Reading an antibody interface with thioredoxin

The surface this antibody Fv covers on bacterial thioredoxin runs from the edge of a sheet, along a helix, to the neighboring loops. VH lies over the strands and one flank of the helix, while VL covers the other flank and the loops beside it.

Target sequence: MTDTQQIITLNQDNFDSTISQGVTLVDFYADWCGPCRMLTPVLEEIVKVMAGKLRVGKVDIDANQKIAGTFSVTSVPTMILFKDGKEVNRLVGLRDLDGLKQFVSTVI

Starting design: VH: EVQLQQSGPELVKPGASVKISCKASGYEFTAYNMNWMKQSPEKSLEWIGEISAYKGKATDNQKFKAKATLTVDKSSSTAYMQLKSLTSEDSAVYYCARGSSTYWGQGTSVTVSS VL: DIVLTQSPASLAVSLGQRATISCRASESLLAMGYNLLQWYQQKPGQPPKVLIYAASTLASGVPARFSGSGSGTDFSLNIHPVEEDDIAMYFCQQLLKLPLTFGGGTKLEIK

Predicted structure:
């Protein structure tokens, strides 16, 4: 898929390869998390406005406990910014589009 | 473009079951939960439940737990809702909607008549 | 369950005037600094379309004459100036707690 306007489902099979090159924003969520529902349209917008500069993925923490554990994710939503496979920053909780743009622009 | 294409209208007898499909395209199906809503002619919208396209796990509104069963087929990027033991009170338009209800299917009319 | 009460149920407004639709929640929708409320427009024969996220954020492609305000339990959708294209049903929805719930709807007409 060459469409950079898509949010990617991340799991054990594709997590490492997805974050390995460039800048990737990873949203850690759970289905029981009300605020996580509000973050989804914000992520949809950031994917569009940052197309070609940023990859966006989501991790279900209940289905991917090892990944969540590796990055010490203890609350949701948590967003982690990766550059070339390494965590460079994180946000806990909700942000609106402007807040998320500001967060991402620290790396791009 | 994101599209949710629902199956066509259903005219059924009381006591029957129907299975409504919602075929998704234009996005990664497993990245979003799929929601289902009921809209009867004189009533507001009611949330029936949601299903994780990734896990295949549904969370139902208790009101609809005995009426509706939600499933997904990842290989065809299709969500399903089965309605059982239909009565005239189940006559409505049913919608699927992606994620936080940012994209909606066109609706499926179900008419239960004797 | 969180009950959302919309008022009025029906509203007739002259072209160019202001329409205001109220949504009151049975408990606060504020979480993590944001109000978890959405507004939808449903034109005849169409599915609902999202207008407003988080009580006040316009969805992409929605005209600036739509705005949302309010916090906690009291929310408003404003349309100014009202245009003929705005004839529709309008719904609020809370996303804080399951089951997700909708307001009863408000029908907007041009008089």
């Amino acid at each position: 898929m060459t469409d950079t306007q898509q949010i990617i489902t991340l799991n054990q099979d594709n997590f490492d390869s997805t974050i390995s090159q460039g800048v990737t924003l990873v949203d850690f969520y759970a289905d029981w998390c009300g605020p996580c529902r509000m973050l989804t349209p914000v992520l949809e917008e950031i994917v569009k406005v940052m197309a070609g500069k940023l990859r966006v993925g989501k991790v279900d923490i209940d289905a991917n406990q090892k990944i969540a554990g590796t990055f010490s994710v203890t609350s949701v939503p948590t967003m982690i910014l990766f550059k070339d496979g390494k965590e460079v920053n994180r946000l806990v909780g909700l942000r609106d589009l402007d807040g998320l743009k500001q967060f991402v622009s620290t790396v791009i | 473009e994101v599209q949710l294409q629902q199956s066509g209208p259903e005219l059924v007898k009381p006591g029957a079951s129907v299975k409504i499909s919602c075929k998704a395209s234009g996005y990664e199906f497993t990245a979003y939960n799929m929601n289902w809503m009921k809209q009867s002619p004189e009533k507001s919208l009611e949330w029936i439940g949601e299903i994780s396209a990734y896990k295949g796990k549904a969370t139902d509104n208790q009101k609809f737990k005995a009426k509706a069963t939600l499933t997904v087929d990842k290989s065809s990027s299709t969500a399903y809702m089965q309605l059982k033991s239909l009565t005239s009170e189940d006559s409505a338009v049913y919608y699927c909607a992606r994620g936080s209800s940012t994209y909606w299917g066109q609706g499926t009319s179900v008419t239960v008549s004797s | 369950d969180i009950v959302l009460t919309q008022s009025p149920a029906s509203l007739a407004v002259s072209l160019g005037q202001r329409a205001t639709i109220s949504c009151r929640a049975s408990e606060s929708l504020l979480a993590m600094g944001y109000n978890l409320l959405q507004w939808y427009q449903q034109k005849p024969g169409q599915p609902p379309k999202v207008l407003i996220y988080a009580a006040s954020t316009l969805a992409s492609g929605v005209p600036a004459r739509f705005s949302g305000s309010g916090s906690g339990t009291d929310f408003s959708l404003n349309i100014h100036p009202v245009e003929e294209d705005d004839i529709a049903m309008y719904f609020c929805q809370q996303l804080l707690k399951l089951p997700l719930t909708f307001g009863g709807g408000t029908k907007l007409e041009i008089k």

All structures and binding effects here are model predictions, and experiments might show something different. Residues are numbered sequentially along each chain, and binder residues are marked VH or VL. Each trial is compared with the baseline, the best design so far.

What does VH S52A do to the starting design? It is predicted to destabilize the complex. Serine and alanine both only graze target D31 from CDR-H2, so the direct contacts explain little. Nearby VH K55 stops resting against target D60 and A63, which suggests that the serine hydroxyl may help organize the loop.

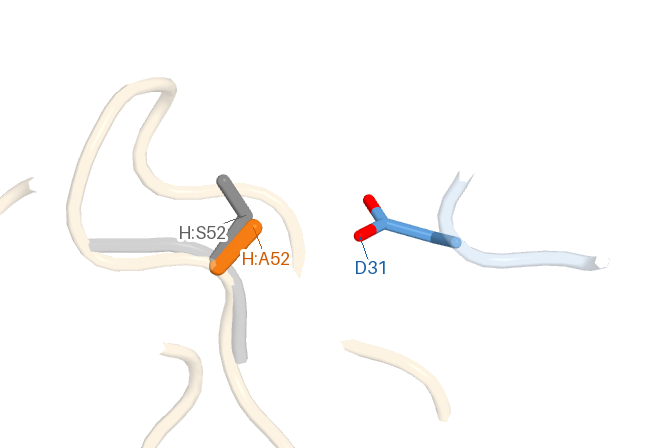
VH S52A near target D31, with the old side chain gray, the new one orange and target residues blue, as in all the close-ups. Only one of the repeated predictions is pictured each time, with dashes for its possible hydrogen bonds; the text goes by what most predictions agree on, which may be fewer bonds.

How do VH Y32A and VL L96F fare together? The pair is predicted to destabilize the complex greatly. In CDR-H1, the tyrosine lies against target T40 and E44 on the helix, which alanine is too short to reach. VL position 96 just brushes target G34 with either side chain. The lost ring is the likelier cause, though neither mutation is tried alone.

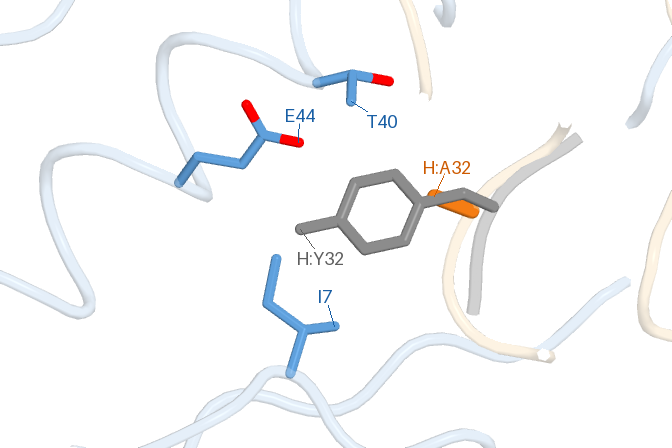
VH Y32A with target I7, T40 and E44.

What follows from VH Y27R with VH N33T? Strong destabilization is predicted. Position 27 stays at the fringe near target Q6, but the shorter threonine loses the asparagine's hydrogen bond to target D31. VH E28 also gives up its packing and side-chain hydrogen bond with target T9. Either mutation could be disturbing CDR-H1.

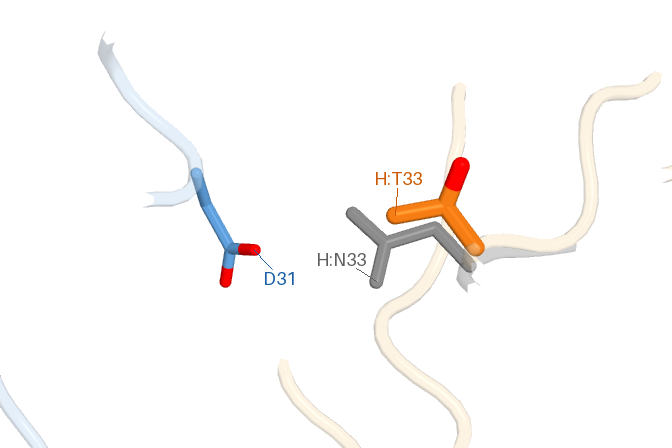
VH N33T beside target D31.

What happens with VH Y103R and VL L95F? Predicted stability is essentially unchanged. The larger phenylalanine in CDR-L3 settles against target R37 and M38, while the arginine in CDR-H3 loses the tyrosine's faint contact with target E44 and K48. Added contact need not bring a net gain, and the baseline stays.

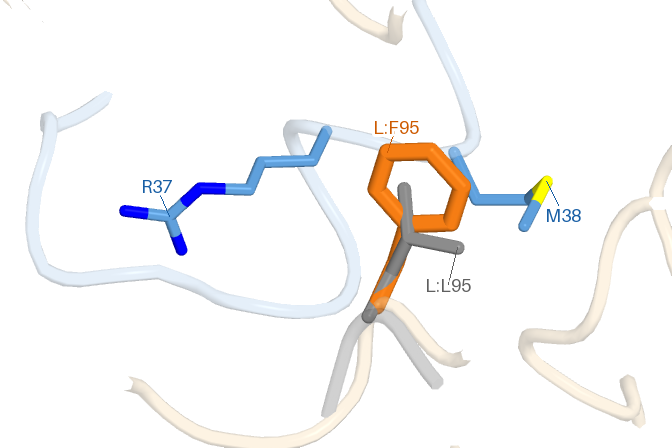
VL L95F with target R37 and M38.

Where do VH Y27T and VH Y32V lead? They are predicted to destabilize the complex. Valine keeps contact with target T40 but cannot span to E44 as tyrosine does. Threonine remains marginal near target Q6, and VH E28 again loses contacts with target T9. Both replacements of VH Y32 suggest that reach matters, although each comes with another mutation.

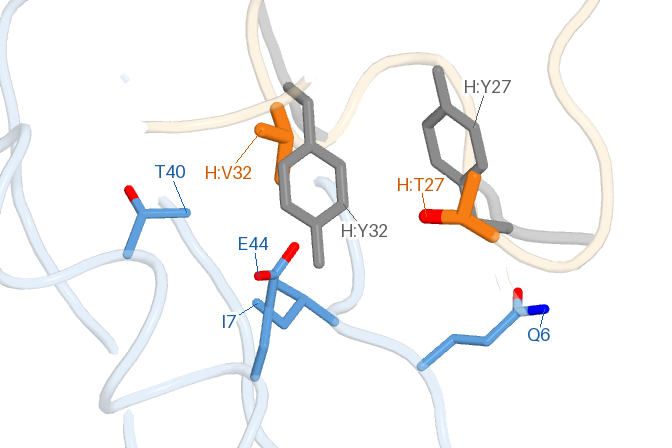
VH Y32V and Y27T with target Q6, I7, T40 and E44.

What is the effect of VH T102R with VL A59Y? This pair is predicted to stabilize the complex. The threonine in CDR-H3 hardly meets the helix, whereas the long, positive arginine forms a salt bridge with target E45, despite the like charge of target K48 nearby. In CDR-L2, tyrosine reaches target P41, which alanine does not, and aromatic rings generally sit well against proline. Either or both may help, and both enter the baseline.

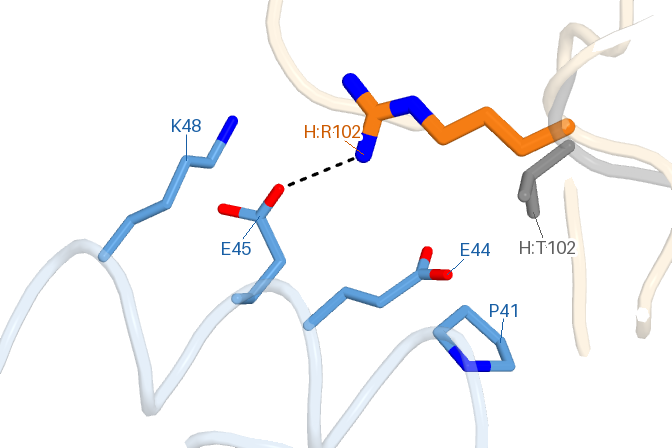
VH T102R among target P41, E44, E45 and K48.

How does this baseline respond to VH Y54L and VL M32I? The prediction is a less stable complex. Leucine in CDR-H2 keeps target T9 and D60 but loses A63. In CDR-L1, the flexible methionine touches target P35, P77, G93 and L94, while the shorter, branched isoleucine retains only P35. Lost reach at either site could account for the result.

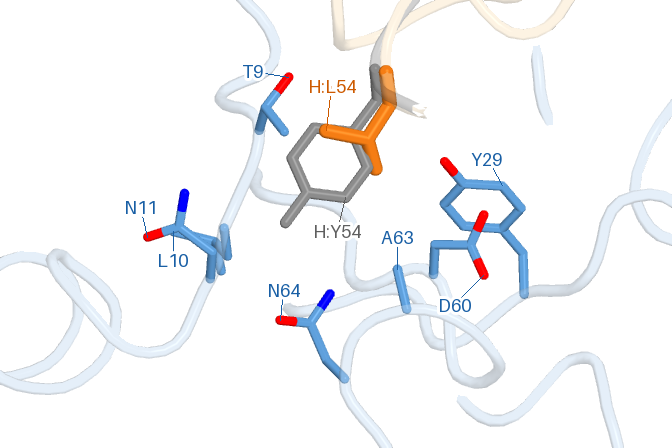
VH Y54L with target T9, D60, A63 and their neighbors.

What comes of VH Y27K with VH S100D? Together they are predicted to destabilize the complex. Aspartate in CDR-H3 adds target P41 to the serine's contact with T40, but brings a negative charge close to target E44, where repulsion is plausible. Lysine only skims target Q6, and VH E28 loses contacts with target T9, as with every replacement of VH Y27 tried.

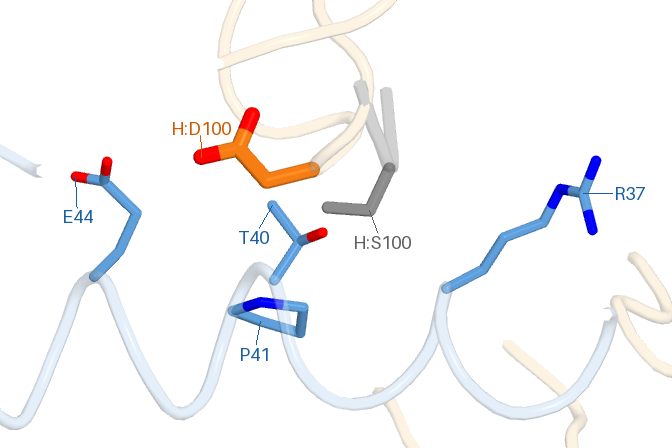
VH S100D with target R37, T40, P41 and E44.

What does VL L36R do alone? It is predicted to destabilize the complex severely, and the variant's binding position cannot be modelled reliably. The leucine in CDR-L1 rests against target P35 and M38. A long, charged side chain probably fits this nonpolar patch poorly, but there are no dependable new contacts to confirm that.

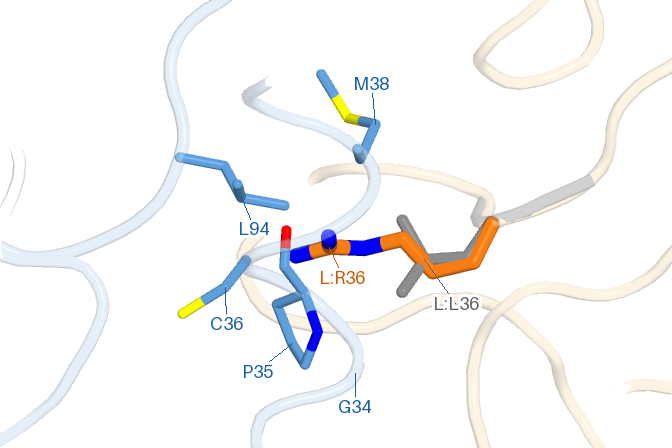
VL L36R, laid onto the earlier design's pose, with target G34, P35, C36, M38 and L94.

How about VH R102Y with VL Y34W? The complex is predicted to be about as stable as before. VH position 102 trades its salt bridge with target E45 for contact with P41, which VL Y59 loses. In CDR-L1, tryptophan keeps the packing around target M38 and L94 to D96 and adds V42, but lacks the tyrosine's hydrogen bond to the D96 backbone. Gains and losses may cancel, and neither mutation is kept.

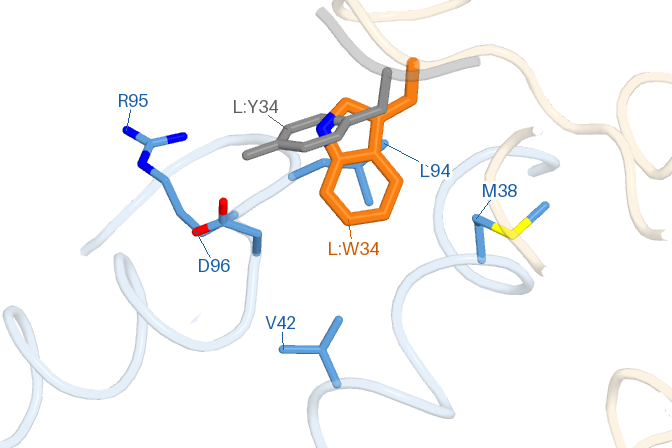
VL Y34W with target M38, V42, L94, R95 and D96.

What happens when the framework receives VL Y53W? The mutation is predicted to stabilize the complex. Tyrosine covers target P41 and V42, and tryptophan extends that coverage to M38 and D96 while hydrogen bonding to the M38 backbone. A broad ring with its own hydrogen-bond donor seems well suited to this largely nonpolar stretch of helix. The gain belongs to this mutation alone, and it joins the baseline.

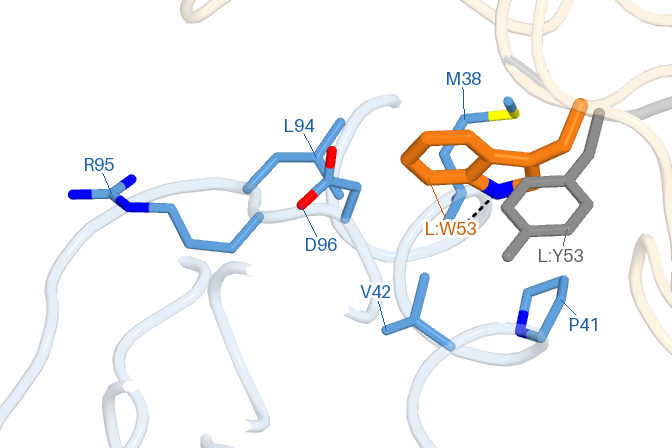
VL Y53W with target M38, P41, V42, L94, R95 and D96.

What do VH R98H and VH S100Y change? They leave predicted stability roughly level. Histidine replaces the salt bridge to target E44 with a hydrogen bond, and tyrosine leans on target R37, which serine scarcely reaches. VH S101 also takes over hydrogen bonding to E44 from VH Y32. CDR-H3 appears able to meet this glutamate in several ways, and the baseline holds.

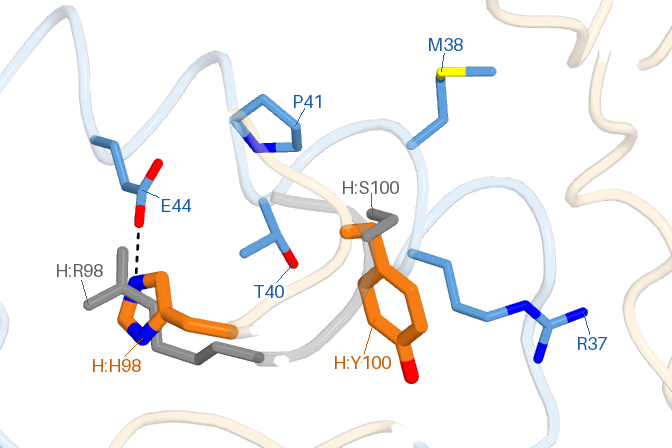
VH S100Y and R98H with target R37, M38, T40, P41 and E44.

What results from VH K55R with VL Y34V? A large destabilization is predicted. Arginine keeps the lysine's salt bridges to target D31 and D60 and adds D62. Valine, however, touches only target L94, losing R95, D96 and the backbone hydrogen bond, and VL W53 loses its own bond to the target M38 backbone. The missing ring is the more plausible cause, though the pairing leaves that unproven.

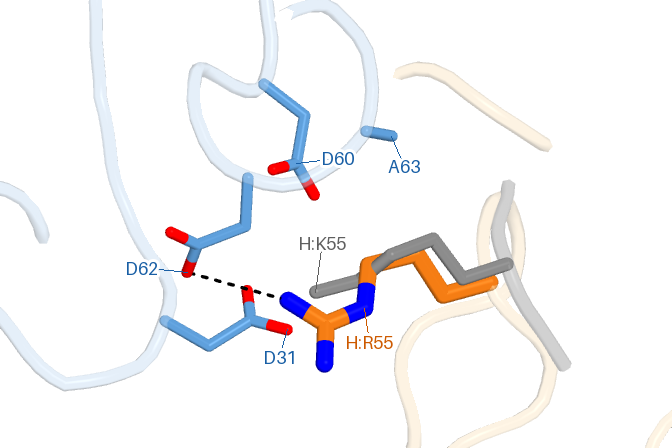
VH K55R with target D31, D60, D62 and A63.

How do VH E28V and VL M32Q compare with the baseline? They are predicted to stabilize the complex. Valine gives up the glutamate's hydrogen bonds to target T9 and nestles against Q6 and I8. Glutamine keeps target P35 and exchanges the methionine's other packing for hydrogen bonds to the backbone of target V76 and L94. Its amide offers similar reach with polar partners for that backbone, which isoleucine could not supply. The credit cannot be divided, and both mutations are carried forward.

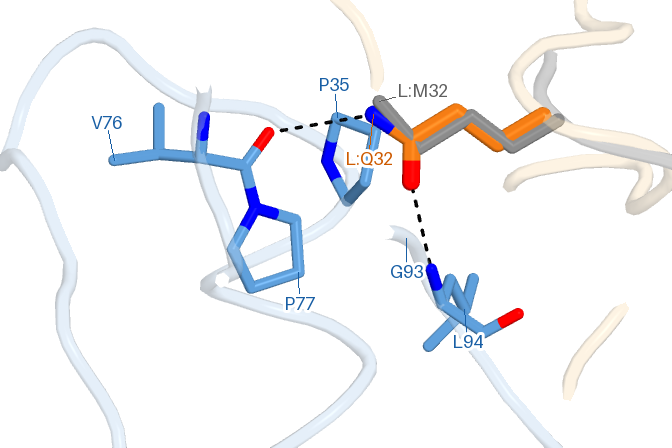
VL M32Q with target P35, V76, P77, G93 and L94.

What is the outcome of VL L36V? Destabilization of the complex is predicted. Leucine spans target G34, P35 and M38, while valine reaches only M38, and VL W53 loses its hydrogen bond to that residue's backbone. Taken with the arginine result, this suggests that the site needs both nonpolar character and the right length.

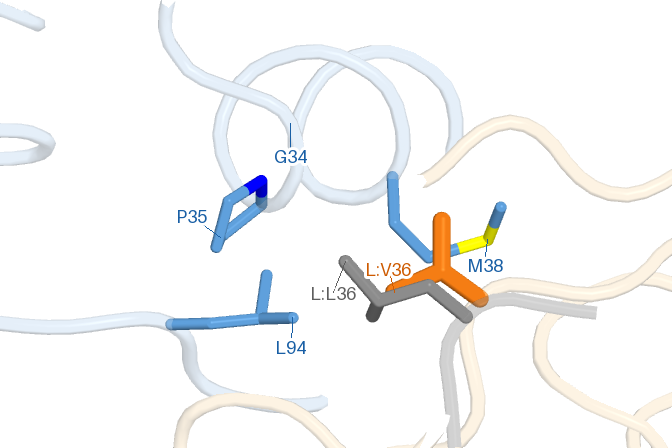
VL L36V with target G34, P35, M38 and L94.

What do VH V28I and VH Y103L bring? No appreciable change in stability is predicted. Isoleucine touches target Q6 and I8 as valine does, and a backbone hydrogen bond to Q6 shifts to it from VH G26. Leucine loses only the tyrosine's glancing contact with target E44. So little changes that the baseline remains.

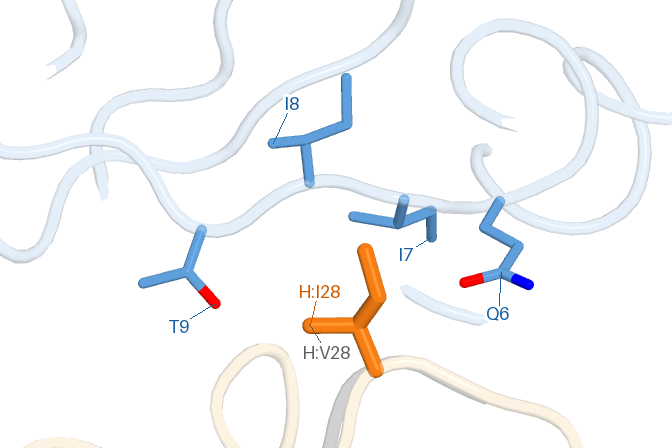
VH V28I with target Q6, I7, I8 and T9.

The best design overall carries VH E28V and T102R with VL M32Q, Y53W and A59Y. It is predicted to form a far more stable complex than the start, and its interface is modelled with confidence.

Final design: VH: EVQLQQSGPELVKPGASVKISCKASGYVFTAYNMNWMKQSPEKSLEWIGEISAYKGKATDNQKFKAKATLTVDKSSSTAYMQLKSLTSEDSAVYYCARGSSRYWGQGTSVTVSS VL: DIVLTQSPASLAVSLGQRATISCRASESLLAQGYNLLQWYQQKPGQPPKVLIWAASTLYSGVPARFSGSGSGTDFSLNIHPVEEDDIAMYFCQQLLKLPLTFGGGTKLEIK

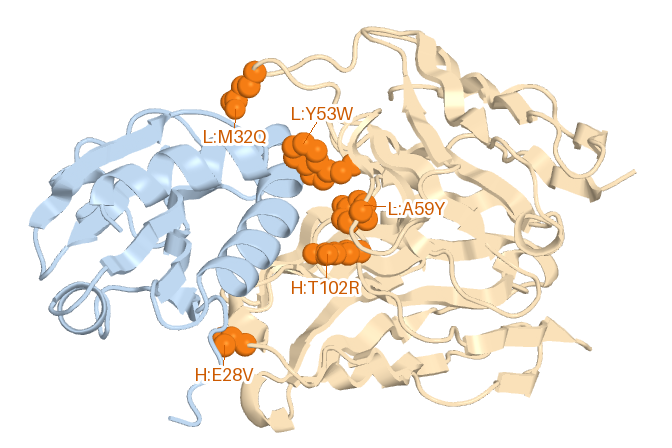
The whole final complex, with the target pale blue, the binder pale orange and side chains that differ from the start as orange spheres.

What, then, does this target want from a binder? The predictions most clearly favor nonpolar coverage from target P35 to V42, with leucine at VL 36 and tryptophan at VL 53. Single mutations also favor serine over alanine at VH 52, for less obvious reasons.

Paired mutations point more tentatively to aromatic rings at VH 32 against target T40 and E44, VH 54 against T9 and A63, VL 34 against L94 to D96, and VL 59 against P41. They support backbone hydrogen bonding from glutamine at VL 32, a branched nonpolar side chain at VH 28, and asparagine at VH 33 facing target D31. In the best model, VH K55 meets target D31 and D60, while VH R98 and R102 meet E44 and E45, although uncharged replacements at the latter positions are tolerated within their pairs.

The predictions argue against charging or shortening VL L36 and, less firmly, against shrinking the contacting rings, replacing VH Y27, or placing an acidic side chain beside target E44.